Designing a minibinder for a 2Fe-2S ferredoxin-type domain-containing protein from Spirochaetaceae

Target sequence: MLIEFVLNDEPTSVEVPAYKRLADVLREGFNLTGLRSACGKGYCGLCTVVLNEELVYSCMIPVFQIRGKSVQTIEGYAETEGFNDVFEGFKEAGVHLCDYCAPTRTLTTGILLDRYVRPDARQIEEILSSVKCNCTPYETLKKGILLTSQIRQKRLKS

Starting binder sequence: SGPSPEYLAKFEKNRDSLIAMFRKYGLSDKVIDELLSQIKNEEVDESFELIFEATGSNKLIREFMMFLQAHLLN

In silico complex, binder last:
Amino acid sequence: MLIEFVLNDEPTSVEVPAYKRLADVLREGFNLTGLRSACGKGYCGLCTVVLNEELVYSCMIPVFQIRGKSVQTIEGYAETEGFNDVFEGFKEAGVHLCDYCAPTRTLTTGILLDRYVRPDARQIEEILSSVKCNCTPYETLKKGILLTSQIRQKRLKS
Amino acid sequence: SGPSPEYLAKFEKNRDSLIAMFRKYGLSDKVIDELLSQIKNEEVDESFELIFEATGSNKLIREFMMFLQAHLLN
């Protein structure tokens, strides 16, 4: 099946079986290794990408479902001002991410704040619980999100 | 040409499980018979398109993807 889509703002295509997992296509077909391959069952969240502005577990998306849609990975997000906000917010909060979860925690924080510039406690908890990693305490991650929110609010006003 | 005897044996072993899965999501016996024919003949891409067209169910699509990889395409 030929599948046409937009990957990190670049129109592209791939010819693969309809059922191929999006995570495998992105890692193996496009060498986008910033998304991690782990559980393969929609549990750990380390395969998270953006599909048409929604965070999805790419290991749980058959690739035919991306036809005509936009996919963004951490590699694409790293080119944005939103990424810089997260980097500074996490630095200011003392967030120390392991190499395994760092791309996913950065991406999910950035996209949360793109949708809700001042997220409530439930929205923060939902994003933090979507990724299973114990490298950084919950309260430190929450502080990182809140400081990133403040940085982004100031940047968007100027 | 056509499906291998190994594939056909896996299909027959899992036929009732596929029927139960599709019925759980409310697919008619007519649509289920079409899907079983497509899957039996290795027309797997067509089966994904038919499931999505008939149900719009992302949950069924994921369950079917996982089932195929575990039982038919391993």
């Amino acid at each position: 099946m030929l599948i046409e889509f937009v990957l990190n703002d670049e129109p592209t295509s791939v010819e693969v079986p309809a059922y191929k997992r999006l995570a495998d296509v992105l890692r193996e077909g496009f060498n986008l290794t910033g998304l991690r391959s782990a559980c393969g069952k929609g549990y750990c969240g380390l395969c998270t990408v953006v599909l048409n502005e929604e965070l999805v577990y790419s290991c749980m998306i058959p690739v035919f479902q991306i036809r005509g849609k936009s996919v963004q990975t951490i590699e694409g997000y790293a080119e944005t001002e939103g990424f810089n906000d997260v980097f500074e917010g996490f630095k200011e909060a003392g967030v120390h991410l392991c190499d395994y979860c760092a791309p996913t925690r950065t991406l999910t924080t950035g996209i949360l704040l793109d949708r809700y510039v001042r997220p409530d406690a439930r929205q923060i908890e939902e994003i933090l619980s979507s990724v299973k990693c114990n490298c950084t305490p919950y309260e430190t991650l929450k502080k990182g999100i809140l400081l990133t929110s403040q940085i982004r609010q100031k940047r968007l006003k100027s | 040409s056509g499906p291998s005897p190994e594939y056909l044996a896996k299909f027959e072993k899992n036929r009732d499980s596929l029927i139960a899965m599709f019925r759980k999501y409310g697919l008619s016996d007519k649509v289920i018979d079409e899907l079983l024919s497509q899957i039996k003949n290795e027309e797997v891409d067509e089966s994904f398109e038919l499931i999505f067209e008939a149900t719009g169910s992302n949950k069924l699509i994921r369950e079917f993807m996982m089932f195929l990889q575990a039982h038919l395409l391993n």

All structures and binding effects here are computed estimates, which only experiments could confirm.

1. The starting binder is the first template, meaning the best design so far. What does Q69N, in its helix 4, do? Prediction: The design comes out behind. Q69 packs against the target's R21 and hydrogen-bonds to it, whereas the mutant cannot be placed confidently on the target. Asparagine keeps the amide but is one carbon shorter, and the lost reach may matter in this template.

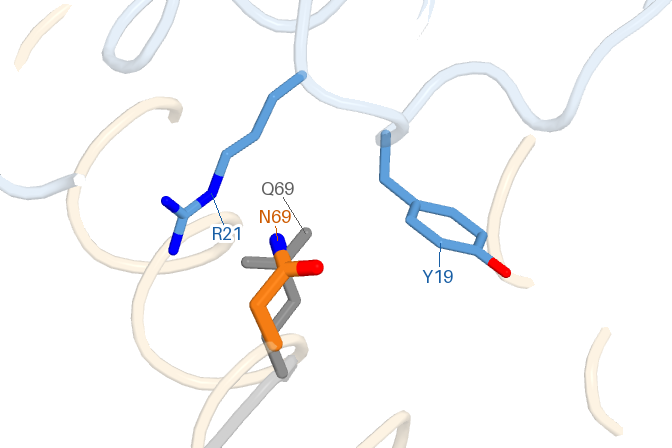
Q69N beside target Y19 and R21, with the old side chain gray, the new one orange and target residues blue. In every panel, a dashed line is a polar contact in that particular model; a bond that most other predictions lack is treated as absent in the text.

2. How does D45Q, in binder helix 3, fare? Prediction: It is expected to destabilize the complex. D45 lies against target M1 and A18 and hydrogen-bonds to the A18 backbone. With glutamine, the binding mode becomes uncertain. A short carboxylate probably suits this backbone better than a longer, neutral amide.

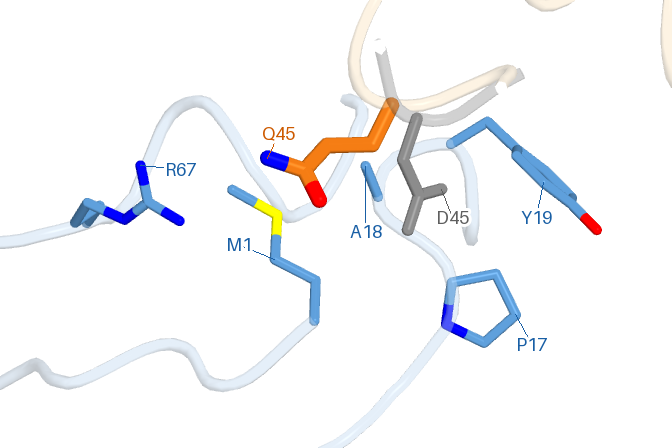
D45Q with target M1, A18 and Y19.

3. What follows from E49R, also in helix 3? Prediction: The mutant falls behind the template. E49 touches target M1 and forms a salt bridge with target R67. No reliable arrangement emerges for the arginine version, plausibly because reversing the charge turns attraction to R67 into repulsion.

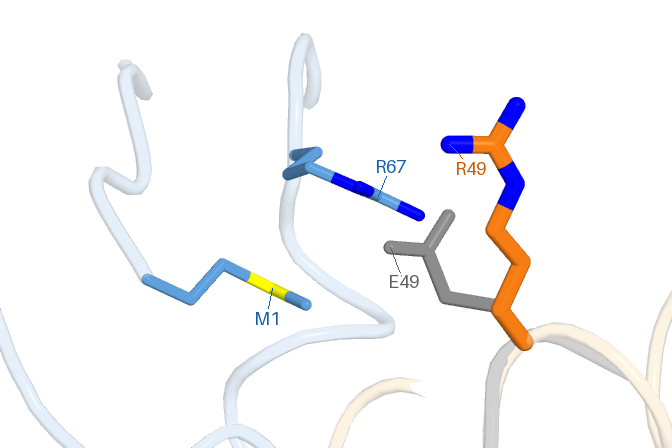
E49R, laid onto the earlier design's pose, with target M1 and R67.

4. What is the effect of N58Y, in helix 4? Prediction: The complex is destabilized. N58 hydrogen-bonds to the target's Q65, while the tyrosine design has no well-defined placement. The ring may be too bulky for a site occupied by a small polar side chain.

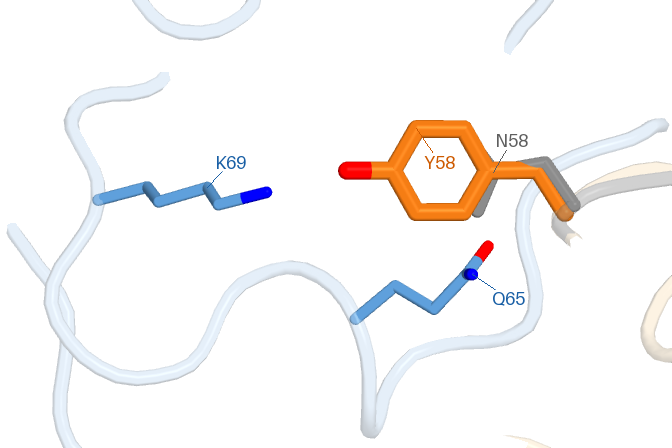
N58Y, laid onto the earlier design's pose, with target Q65 and K69.

5. How does M65F, in helix 4, compare with the template? Prediction: It comes out far ahead. Methionine packs against target R21, M60 and P62; phenylalanine keeps these and adds target Y19 and I61. The broad, rigid ring likely fills this largely nonpolar patch more completely. Nearby, binder E49 gains contact with target F64, and binder N58 and R62 pack against target Q65, though N58 loses its hydrogen bond. Binder D45 and I61 stop packing against target A18 and P62, respectively. M65F joins the template.

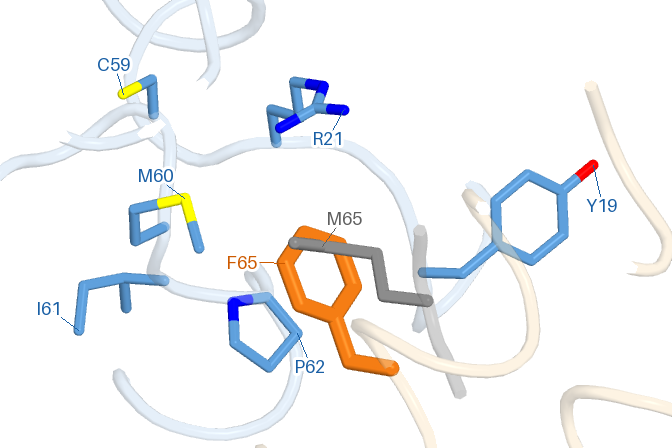
M65F among target Y19, R21, M60, I61 and P62.

6. What happens with L68K, in helix 4? Prediction: It strongly destabilizes the complex, leaving the binder's position in doubt. L68 only grazes target Y19, so direct contacts do not explain so large an effect. Leucine may instead support the binder's own packing.

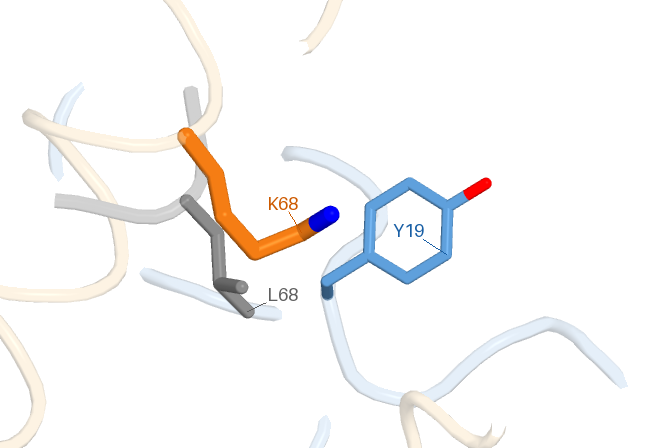
L68K near target Y19.

7. Where does N58D, in helix 4, leave the design? Prediction: It comes out ahead. Aspartate packs against target Q65, as asparagine does, and adds a salt bridge with target K69. The two side chains are nearly the same size, so the new negative charge is the likely source of the gain. N58D is carried forward alongside M65F.

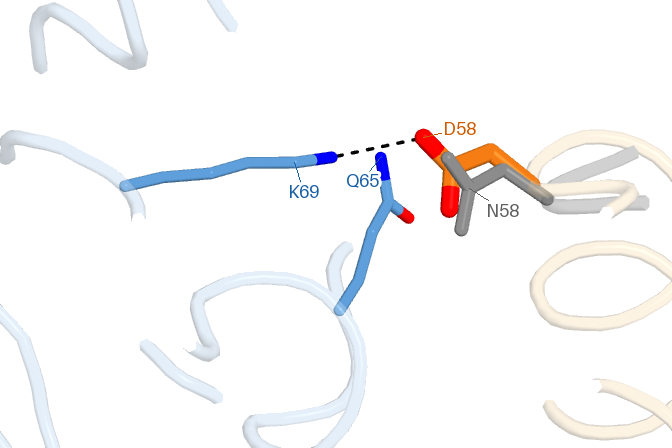
N58D with target Q65 and K69.

8. What does F65M do in this template? Prediction: The design drops far behind. Methionine touches target Y19, M60 and P62 but gives up the ring's contacts with target R21 and I61. Binder F48 also loses target P62, and binder D58 trades its salt bridge to K69 for a hydrogen bond to target Q65. The ring thus seems to hold neighboring contacts in place as well as making its own.

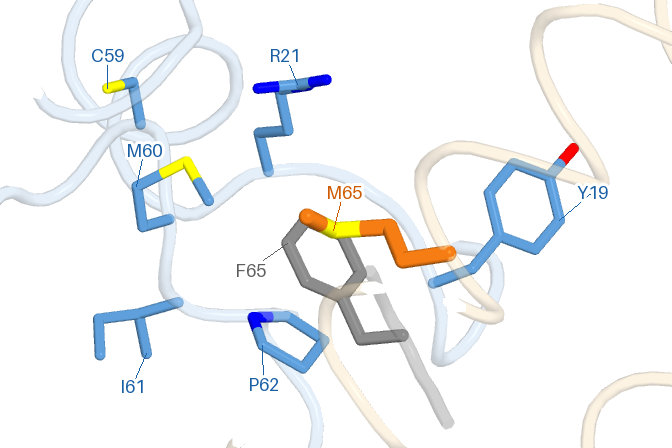
F65M with target Y19, R21, M60, I61 and P62.

9. How does D45I, in helix 3, turn out? Prediction: It destabilizes the complex by a wide margin. Here D45 packs against target M1 and hydrogen-bonds to the backbone of both M1 and A18. Isoleucine's side chain cannot form such bonds, and the mutant yields no trustworthy complex. Together with D45Q, this suggests a specific need for a short, charged acceptor.

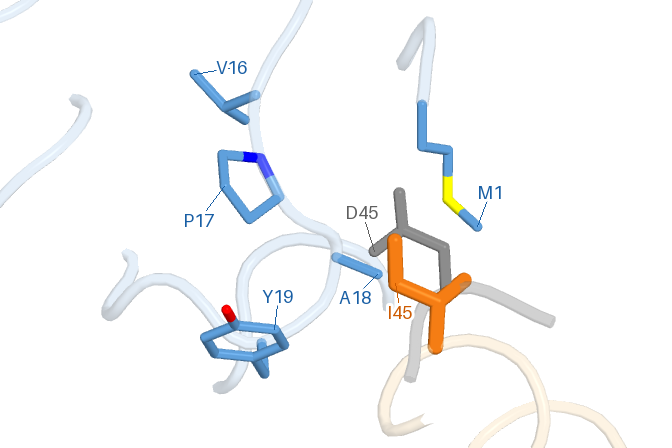
D45I with target M1, A18 and Y19.

10. What comes of V44Y, in helix 3? Prediction: It stabilizes the complex. Valine and tyrosine both pack against target Y19, so the gain involves no new partner. The larger aromatic side chain may simply cover that ring better. The template now carries V44Y/N58D/M65F.

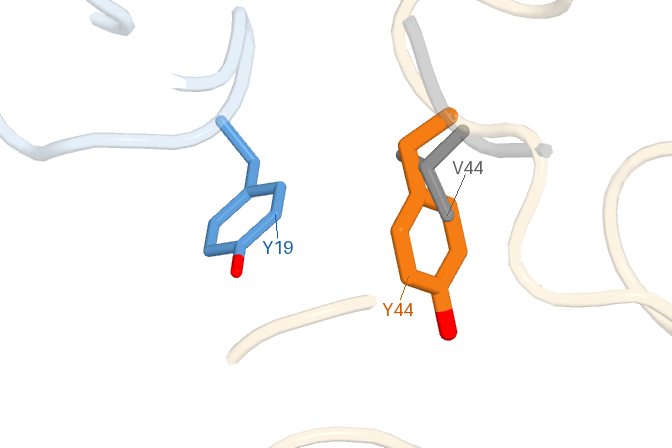
V44Y beside target Y19.

11. How does Q69L, in helix 4, fare? Prediction: It comes out about level, and the template keeps glutamine. Q69 packs against target R21 and hydrogen-bonds to both R21 and the backbone of target Y19; leucine only brushes R21. These bonds apparently add little net stability here, perhaps because water can satisfy the same groups.

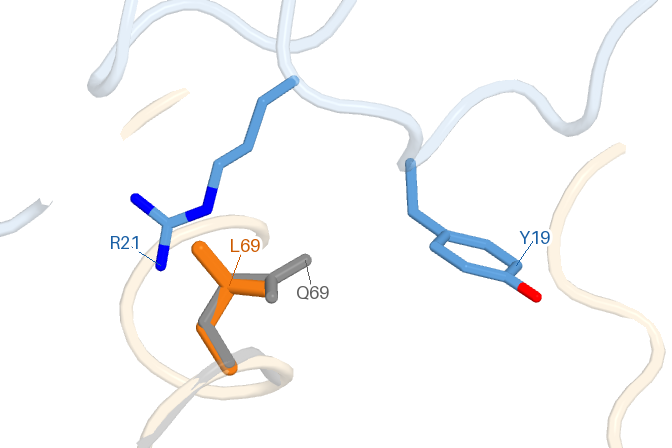
Q69L with target Y19 and R21.

12. What is the effect of R62N, in helix 4? Prediction: Stability is essentially unchanged, and the mutation is not kept. Arginine rests against target I61 and Q65, whereas asparagine hydrogen-bonds to the backbone of target M60. One kind of contact may compensate for the other.

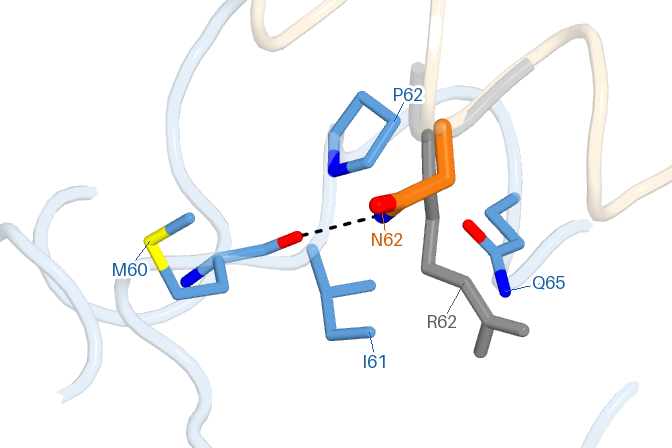
R62N with target M60, I61 and Q65.

13. What does E34K, in helix 2, do? Prediction: The design ties with the template, which stays as it is. Neither side chain makes lasting contact with the target, which probably explains why this charge reversal is tolerated.

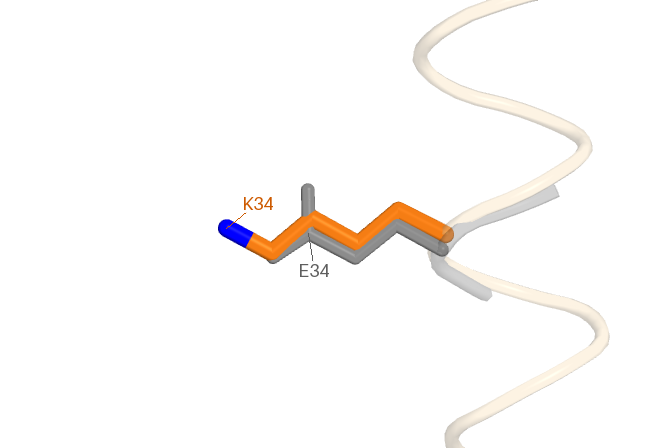
E34K, with no target residue close enough to be drawn.

14. How does Q69N compare on the present template? Prediction: It is roughly neutral and is not adopted. Asparagine loses glutamine's hydrogen bonds to target R21 and the Y19 backbone, and only skims R21. The same mutation comes out behind in design 1, so the mutations acquired since may make the complex less dependent on this position.

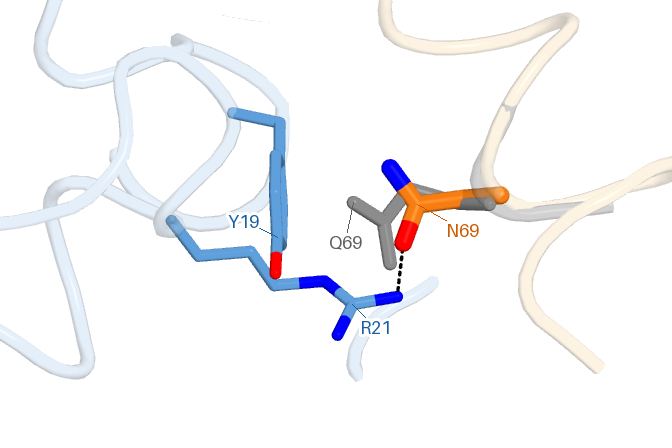
Q69N with target Y19 and R21.

15. What follows from F65D, in helix 4? Prediction: The complex is greatly destabilized. F65 nestles among target Y19, R21, M60, I61 and P62, while the aspartate design finds no convincing fit. Although R21 is positively charged, the patch seems to need a large nonpolar surface, and burying a carboxylate there is probably costly.

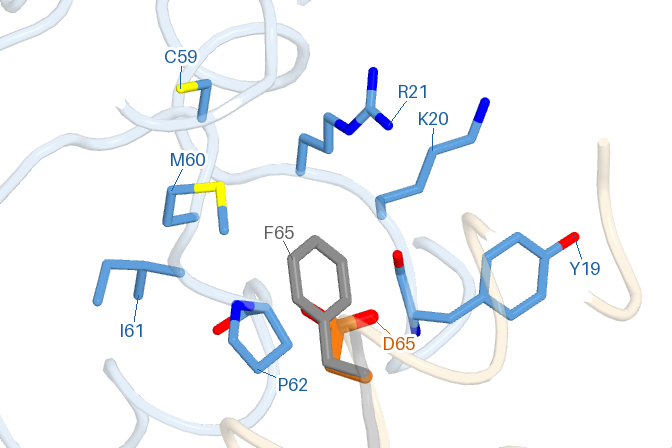
F65D, laid onto the earlier design's pose, with target Y19, R21, M60, I61 and P62.

16. What happens with M21L, in binder helix 1? Prediction: It makes no appreciable difference and is left out. Neither methionine nor leucine steadily touches the target, and the binder appears to accommodate either hydrophobic side chain.

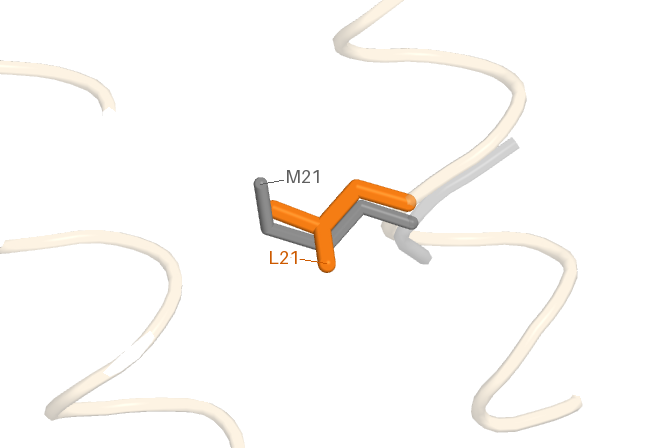
M21L, with no target residue near enough to be shown.

17. How does L68F, in helix 4, turn out? Prediction: It comes out behind. Phenylalanine packs against target Y19, which leucine hardly reaches, so the contacts do not account for the loss. As with L68K, the mutation may disturb packing that suits leucine. More contact does not guarantee a better design.

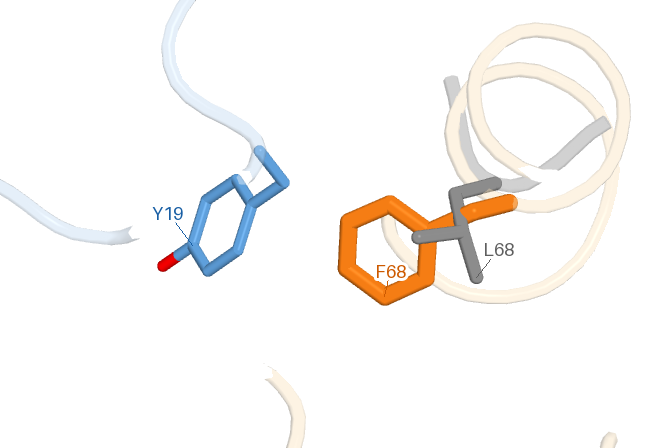
L68F beside target Y19.

The best design overall is V44Y/N58D/M65F, which comes out far ahead of the starting binder in the prediction and has a confidently modelled interface.

Final binder sequence: SGPSPEYLAKFEKNRDSLIAMFRKYGLSDKVIDELLSQIKNEEYDESFELIFEATGSDKLIREFFMFLQAHLLN

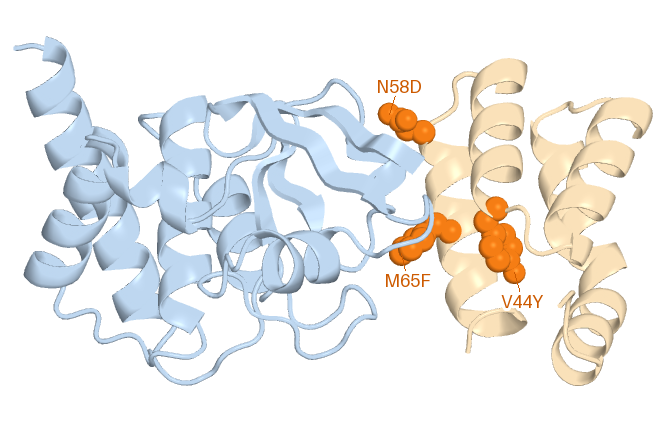
The whole final complex, with the target pale blue, the binder pale orange and side chains that differ from the start as orange spheres.

For this target, the predictions favor aromatic packing supported by well-placed acidic side chains from binder helices 3 and 4. Position 65 is best served by phenylalanine, spanning target Y19, R21, M60, I61 and P62, and position 44 by tyrosine against target Y19. Binder F48, F52 and I61 also pack against target F64, though no mutation tests them. Among the acidic positions, the predictions favor aspartate at 45 for the backbone of target M1 and A18, glutamate at 49 for target R67, and aspartate at 58 for target K69.

Binder positions 21, 34 and 62 tolerate the mutations tried, as does 69 once the three favorable mutations are present. The changes to avoid, by these predictions, are methionine or aspartate at 65, glutamine or isoleucine at 45, a positive charge at 49, a bulky ring at 58, and lysine or phenylalanine in place of L68.